Side-chain swaps in a minibinder against a zinc/iron-chelating domain-containing protein

Target sequence: MMRPWWMSGVPFACQTSCGKCCDEPGGIVYLRPVDAETLASHHNMEVEEWLERDCRQTLDGRWILNSDPYTDICIYLDEEKKCTVYQSRPAQCKSFPFWAENVRSERSWEKTVDSCPGLESEEAFIIDGNTIRKKIIEDRDATRGFREWPPKRR

Starting binder, 66 residues: QDAYDRIVGAKSLDEAVEILKEAVESGEVDPRYINNKFAKKLLEKGVDREFLAEVIFRFFDEYEFQ

The predicted pose of the binder on its target:
Amino acid sequence: MMRPWWMSGVPFACQTSCGKCCDEPGGIVYLRPVDAETLASHHNMEVEEWLERDCRQTLDGRWILNSDPYTDICIYLDEEKKCTVYQSRPAQCKSFPFWAENVRSERSWEKTVDSCPGLESEEAFIIDGNTIRKKIIEDRDATRGFREWPPKRR
Amino acid sequence: QDAYDRIVGAKSLDEAVEILKEAVESGEVDPRYINNKFAKKLLEKGVDREFLAEVIFRFFDEYEFQ
Repeated sequence: MMRPWWMSGVPFACQTSCGKCCDEPGGIVYLRPVDAETLASHHNMEVEEWLERDCRQTLDGRWILNSDPYTDICIYLDEEKKCTVYQSRPAQCKSFPFWAENVRSERSWEKTVDSCPGLESEEAFIIDGNTIRKKIIEDRDATRGFREWPPKRR
Repeated sequence: QDAYDRIVGAKSLDEAVEILKEAVESGEVDPRYINNKFAKKLLEKGVDREFLAEVIFRFFDEYEFQ
């Protein structure tokens, strides 16, 4: 198997409070159990209470962040395109731009570069391939999600 | 024939799940949008809601993202 192109590392600079990963109508933010705990704690709420207020379940029953009913964009993206819960972001959001589908092909990566200012920043430094692989895995864990709170042990 | 029409015509849960896996693998279907744009379009095309929920459930349980 040929090495992934990103194994040599990718320049990236994290942009303060940037919500560009969430600035897409129809996007889904999946949650690991620990993401729900972190966001509930951020809001000083019990997890069940926070899930009911700020989340919904997919057709197949997984918990995701809610979206604005008019724009279909994440409820935590403000009008200035900043994430209002940046320090408590779910793994999916922390892993952006390094999602499997983003790095999979040249076309996918070109779209990602167009939407992610940290990839074009002059302050970017190399994120090594092992770190990128870890982000891909963490994002996959988030995509598997959970259906019941508290989640069943594996 | 696109993945949507192929799933509408699928004769079994197993067939529909395999079509979805192929479509994600090829890049035709973005897995981020399976529970939004993809599901909405299939429901509009008349796919049974509970059948579609099972297809999506199995896809995320079985698919090995690279």

The site on this zinc/iron-chelating domain-containing protein has an acidic patch at Glu101 and Asp139 beside Trp99, a loop carrying Leu59 and Asp60, and a basic stretch with Arg140, Arg144 and Arg147. The binder meets it with a loop spanning positions 30 to 36, helix 4 and its C-terminal tail. All structures and effects here come from a prediction model, not measurement, and real binding may differ. Every swap is made in the binder.

Step 1. Arg58 to Leu changes a helix 4 residue with no steady target contact. The model suggests that affinity stays about where it was, so the starting design remains the running best. Leucine finds no partner either. A few contacts shift elsewhere, but this position probably contributes little directly.

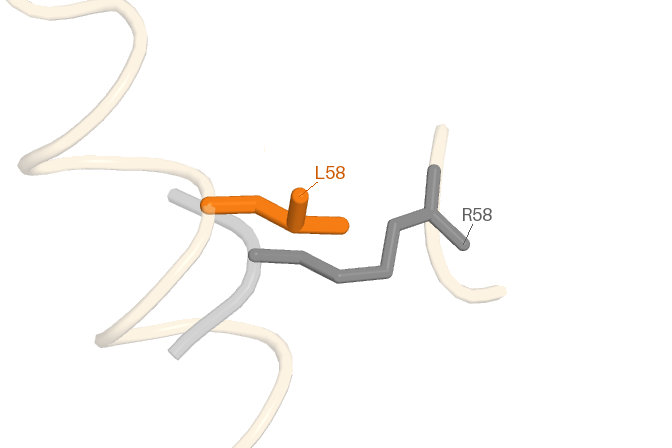
Arg58 to Leu, with no target residue near enough to draw; close-ups show old side chains in gray, new ones in orange and target residues in blue. The close-ups each come from a single predicted structure, whose polar contacts are dashed; a bond that most other predictions lack is treated as absent in the text.

Step 2. Ala53 to Trp replaces a small helix 4 residue resting against the target's Leu59. Predicted verdict: a large loss, and the swap is dropped. The model can no longer place the binder reliably, so there are no new contacts to read. A spot that fits a methyl group likely has no room for an indole ring.

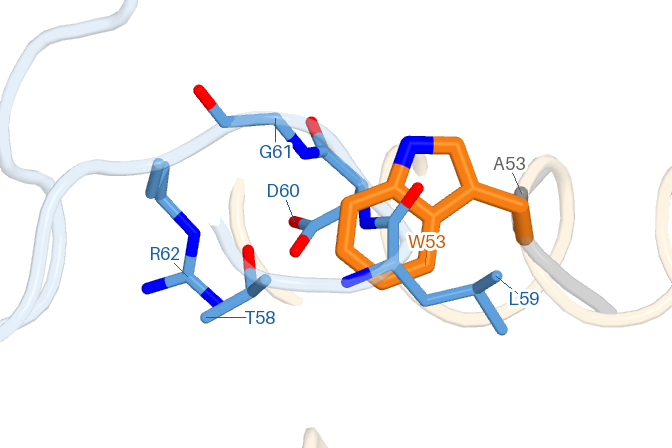
Ala53 to Trp, overlaid on the earlier design's pose, with target residues Thr58 through Arg62.

Step 3. Pro31 to Leu alters a loop residue that only grazes the target's Tyr30. This yields a binder expected to grip more firmly, and it becomes the running best. Leucine brushes the target's Tyr30 and Glu101, while the binder's Tyr33 and Phe65 pick up packing on target Gly27 and Thr143, respectively. With so little direct contact, the benefit may come from how the loop settles.

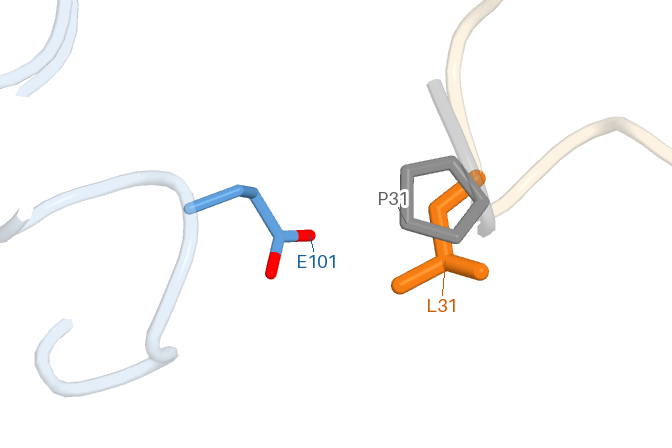
Pro31 to Leu, with the target's Glu101.

Step 4. Leu31 to Asn, Arg32 to His and Tyr63 to Asp come together. Leu31 and Tyr63 touch the target only lightly, while Arg32 lies against its Trp99 and forms salt bridges with its Glu101 and Asp139. The combination is predicted to disfavor binding and is not kept. Asn31 stays peripheral, His32 makes hydrogen bonds in place of the salt bridges, and Asp63 pairs with the target's Arg140. Losing the charge at 32 is a plausible cause, though the effects can't be separated.

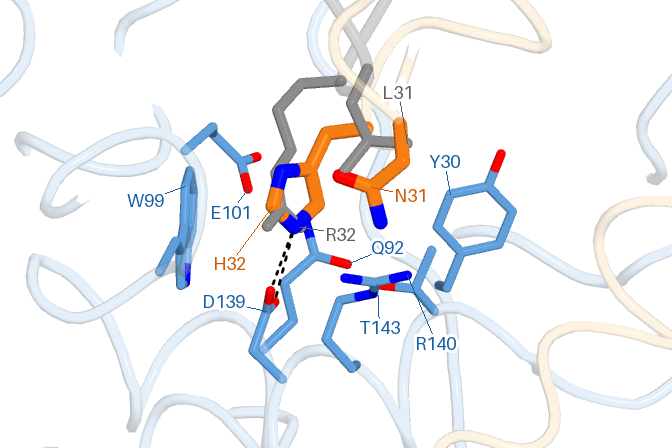
Arg32 to His and Leu31 to Asn, with target residues including Trp99, Glu101 and Asp139.

Step 5. Asn35 to Glu changes a loop residue that hydrogen-bonds to the target's Tyr30 and Asp60 and sits against its Thr58. Built from the running best, the variant is modelled as neither stronger nor weaker and is set aside. Glutamate gains a salt bridge with the target's Arg56, a hydrogen bond to its Leu59 backbone and packing on its Ile28. It also brings negative charge near target Asp60, which may offset those gains.

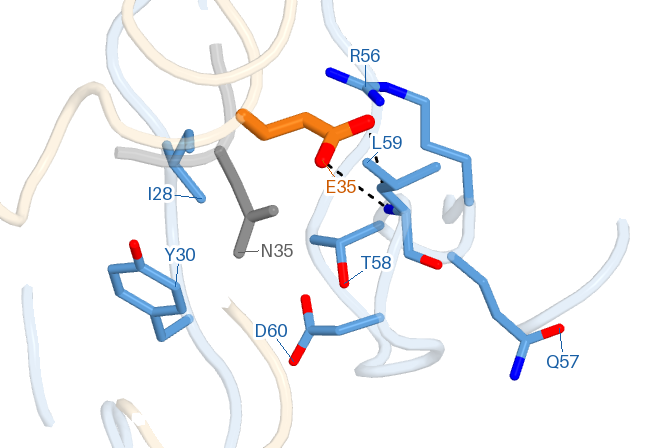
Asn35 to Glu, with target residues including Ile28, Arg56, Leu59 and Asp60.

Step 6. Let's talk about Arg49 to His, where helix 4 leans on the target's Leu59. It is predicted to hurt binding, so Arg49 stays. Histidine still touches Leu59, and the contacts don't explain the drop. Possibly a long, flexible side chain fits that leucine better than a short, rigid ring.

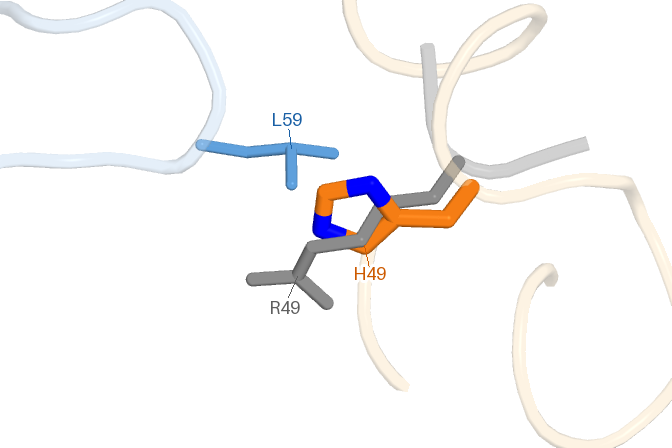
Arg49 to His, with the target's Leu59.

Step 7. Glu25 to Ala, Asn36 to Asp and Phe57 to Arg are combined. Glu25, in helix 2, pairs with the target's Arg104; Asn36, in the loop, hydrogen-bonds to its Gly26 backbone and Asp72; Phe57, in helix 4, lies against its Arg147. The model suggests that affinity is roughly unchanged, and none is kept. Ala25 loses the salt bridge, Asp36 keeps its packing but not the hydrogen bonds, and Arg57 makes only glancing contact. A new salt bridge from the binder's Asp61 to the target's Arg147 may compensate.

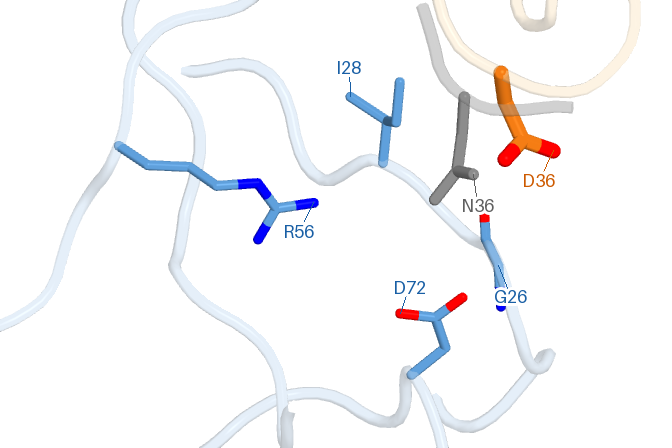
Asn36 to Asp, with the target's Gly26, Ile28, Arg56 and Asp72.

Step 8. Asn35 to Gln lengthens the amide that hydrogen-bonds to the target's Tyr30 and Asp60. Predicted verdict: a loss, so Asn35 stays. Glutamine keeps the Asp60 bond but merely rests against Tyr30. Length alone is an unlikely cause, since the similarly long glutamate was tolerated. Glutamine may give up the Tyr30 bond without gaining glutamate's other polar contacts.

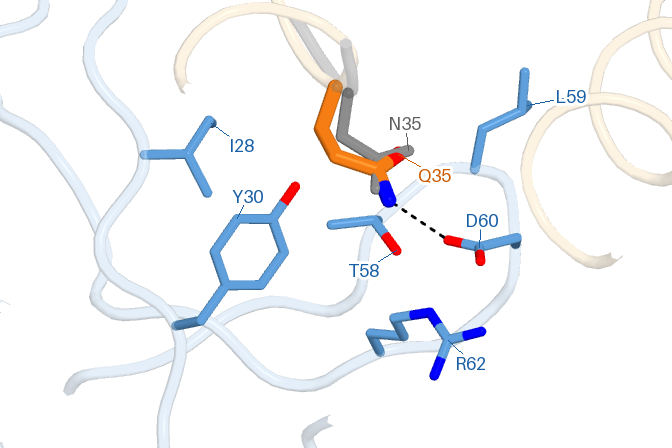
Asn35 to Gln, with target residues including Ile28, Tyr30, Thr58 and Asp60.

Step 9. Ala53 to Asp puts a charge where the methyl group meets the target's Leu59. This yields a binder expected to grip far less firmly, and it is discarded. As with tryptophan, no dependable bound arrangement emerges. A carboxylate is likely costly against leucine and near the target's Asp60, and the two results suggest that this position needs to be both small and nonpolar.

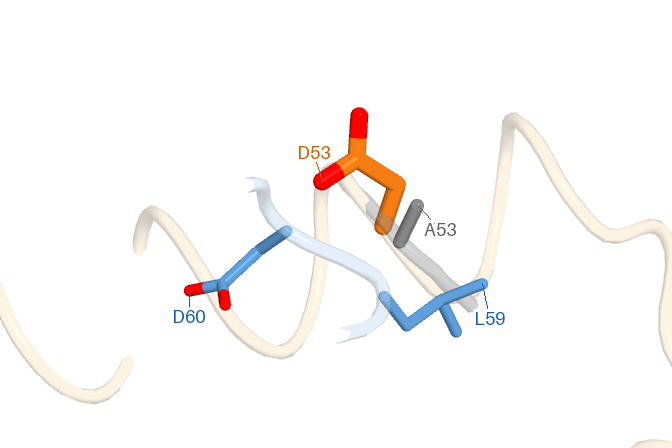
Ala53 to Asp, with the target's Leu59 and Asp60.

Step 10. Gln66 to Ser shortens the binder's C-terminal residue, which just skims the target's Ala100 and Arg104. The computed influence on binding is neutral, and Gln66 is retained. Serine makes no lasting contact, and the binder's Phe65 slips off target Thr143. Those contacts seem to be worth little.

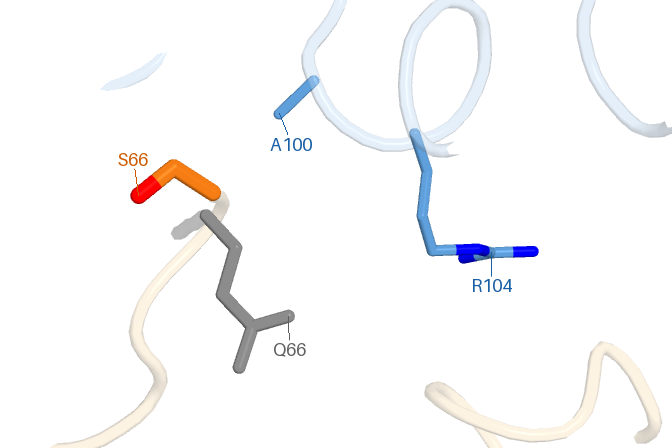
Gln66 to Ser, with the target's Ala100 and Arg104.

Step 11. Tyr63 to Glu changes a tail residue in light contact with the target's Arg104 and Arg144. The variant is modelled as a weaker binder than the running best and is dropped. Glutamate only brushes Arg144, forming no salt bridge, and the binder's Tyr33 and Phe65 lose some packing, as they did in step 4 with Asp63. The aromatic ring may help position the tail in a way that an acid can't.

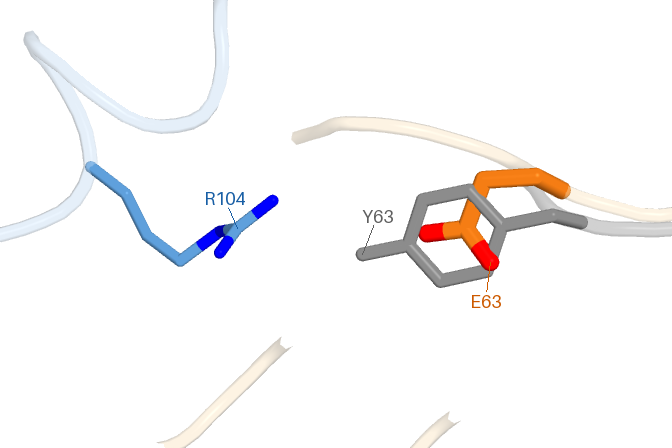
Tyr63 to Glu, with the target's Arg104.

Step 12. Let's talk about Leu52 to Tyr, at another helix 4 contact with the target's Leu59. It is predicted to hurt binding badly, so Leu52 stays. Tyrosine still reaches Leu59, while the binder's Asn36 loses its hydrogen bond to target Asp72. That hardly explains so large a drop, but the bigger ring may disturb a close fit between aliphatic side chains.

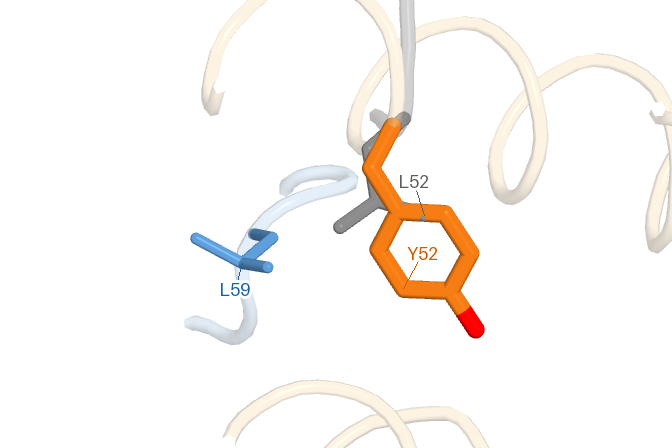
Leu52 to Tyr, with the target's Leu59.

Step 13. Arg32 to Val replaces the loop residue that rests on the target's Trp99 and pairs with its Glu101 and Asp139. The model suggests that affinity falls far below that of the running best, and the swap is rejected. Valine only grazes the target's Ile28 and Glu101. This swap isolates position 32, and the likely lesson is that the acidic patch needs arginine's reach and positive charge.

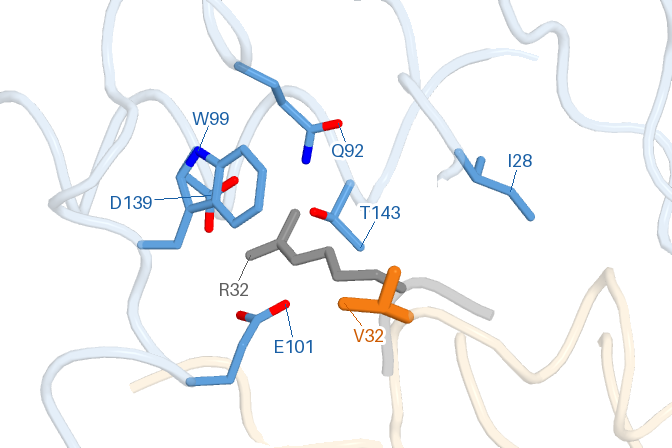
Arg32 to Val, with target residues including Trp99, Glu101 and Asp139.

Step 14. Asp30 to Leu, Arg49 to Glu and Phe57 to Arg arrive together. Asp30 is a loop acid close to the target's acidic Glu101, Arg49 leans on its Leu59, and Phe57 lies against its Arg147. Predicted verdict: a gain, and all three enter the running best. Leu30 packs against Glu101, Glu49 keeps the Leu59 contact, and Arg57 sits near the like-charged Arg147. The binder's Arg32 also adds hydrogen bonds to target Gln92 and Tyr30. Relief of repulsion at position 30 is an appealing explanation, but no swap can be credited alone.

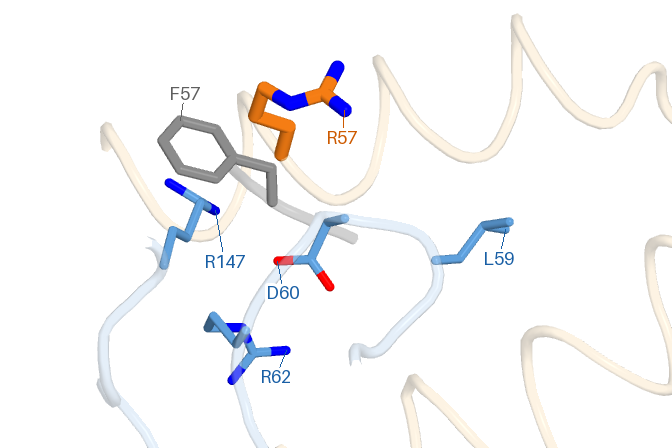
Phe57 to Arg, with the target's Leu59, Asp60, Arg62 and Arg147.

Step 15. Arg57 to Lys exchanges one basic residue for another beside the target's Arg147. This yields a binder expected to grip about as firmly, so Arg57 stays. Lysine adds packing on the target's Asp60 and still sits near Arg147. The guanidinium group itself appears dispensable here.

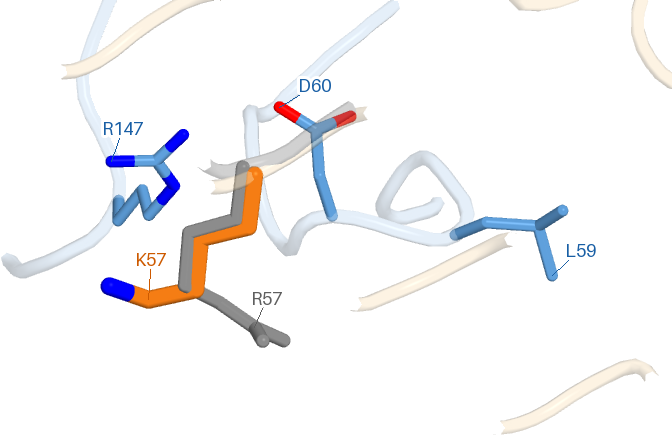
Arg57 to Lys, with the target's Leu59, Asp60 and Arg147.

Step 16. Arg32 to Gln, Ile56 to Thr and Phe65 to Tyr are combined. Arg32 occupies the acidic patch, Ile56 in helix 4 rests on the target's Asp60, and Phe65 in the tail lies against its Arg140, Thr143 and Arg144. The set is predicted to disfavor binding strongly and is discarded. The model finds no trustworthy placement for the binder. Given step 13, losing Arg32 could be enough, so this says little about the other two swaps.

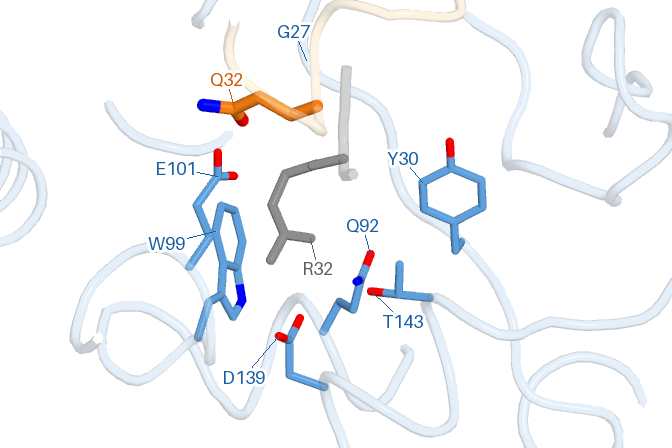
Arg32 to Gln, with target residues including Gln92, Trp99, Glu101 and Asp139.

Step 17. Leu31 to Pro restores the original residue where leucine now only skims the target's Tyr30 and Thr143. The variant is modelled as the stronger binder and becomes the running best. Proline makes the same light contacts, and the binder's Phe60 takes over from Phe65 against Thr143. The contacts don't explain why the preference has reversed since step 3. With Leu30 now next door, the loop may benefit from proline's stiffness.

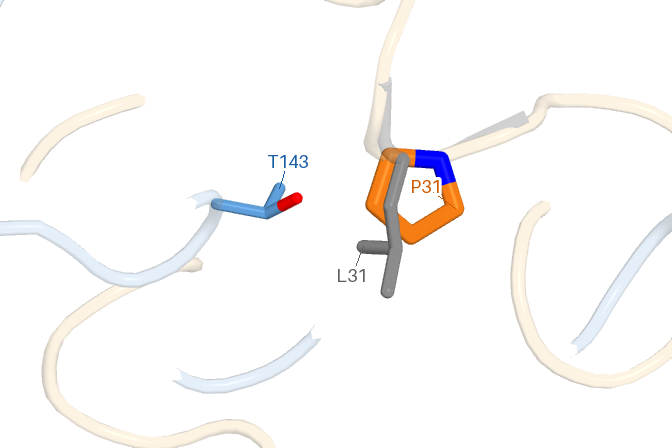
Leu31 to Pro, with the target's Thr143.

Step 18. Let's talk about Asn35 to Glu in this newer background, where asparagine hydrogen-bonds to the target's Tyr30, Asp60 and Arg62. It is predicted to help binding and is carried forward. Glutamate lies against the target's Ile28 and Thr58 and hydrogen-bonds to its Leu59 backbone, still near Asp60 and without the salt bridge of step 5. The binder's Arg57 and Phe60 gain packing on target Arg147 and Arg144, respectively. Since the same swap was neutral earlier, the gain probably depends on how the surrounding interface now sits.

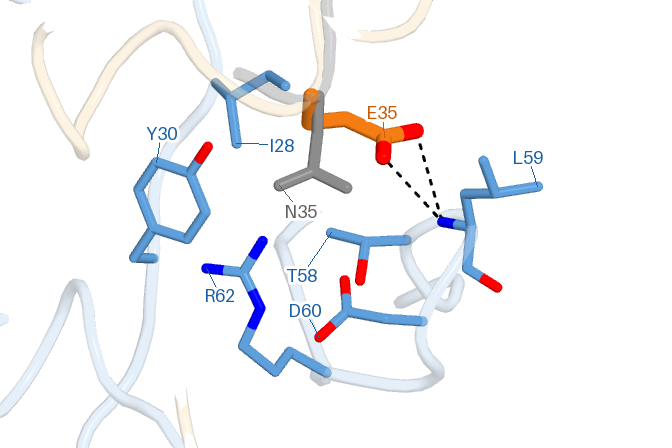
Asn35 to Glu, with target residues including Ile28, Thr58, Leu59 and Asp60.

That variant is the best design overall: QDAYDRIVGAKSLDEAVEILKEAVESGEVLPRYIENKFAKKLLEKGVDEEFLAEVIRRFFDEYEFQ

It carries Asp30 to Leu, Asn35 to Glu, Arg49 to Glu and Phe57 to Arg, with proline back at 31. Its interface is modelled with confidence, and it is predicted to bind far better than the starting design.

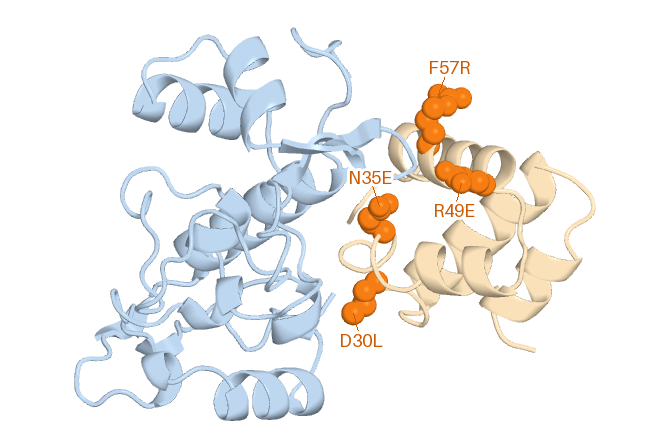
The final complex, with the target in pale blue, the binder in pale orange and side chains that differ from the start as orange spheres.

So what does this target want? The predictions favor arginine at binder position 32, lying on the target's Trp99 and pairing with its Glu101 and Asp139. They also favor a close nonpolar fit around the target's Leu59, with leucine at binder position 52 and a small alanine at 53. In the best design, the binder's Ile56 and Phe60 extend that surface, Asn36 hydrogen-bonds to the target's Gly26 backbone, and Asp61 pairs with its Arg147, though none of these was tested alone.

The model prefers binder Leu30, Glu49 and Arg57 as a set, with lysine equally acceptable at 57. Proline at 31 and glutamate at 35 are favored in that background, which makes both positions worth retesting when the surroundings change. Positions 58 and 66 tolerate the swaps tried. The predictions argue against a short, uncharged residue at 32, bulk or an acid at 53, tyrosine at 52, histidine at 49, glutamine at 35 and an acid in place of Tyr63.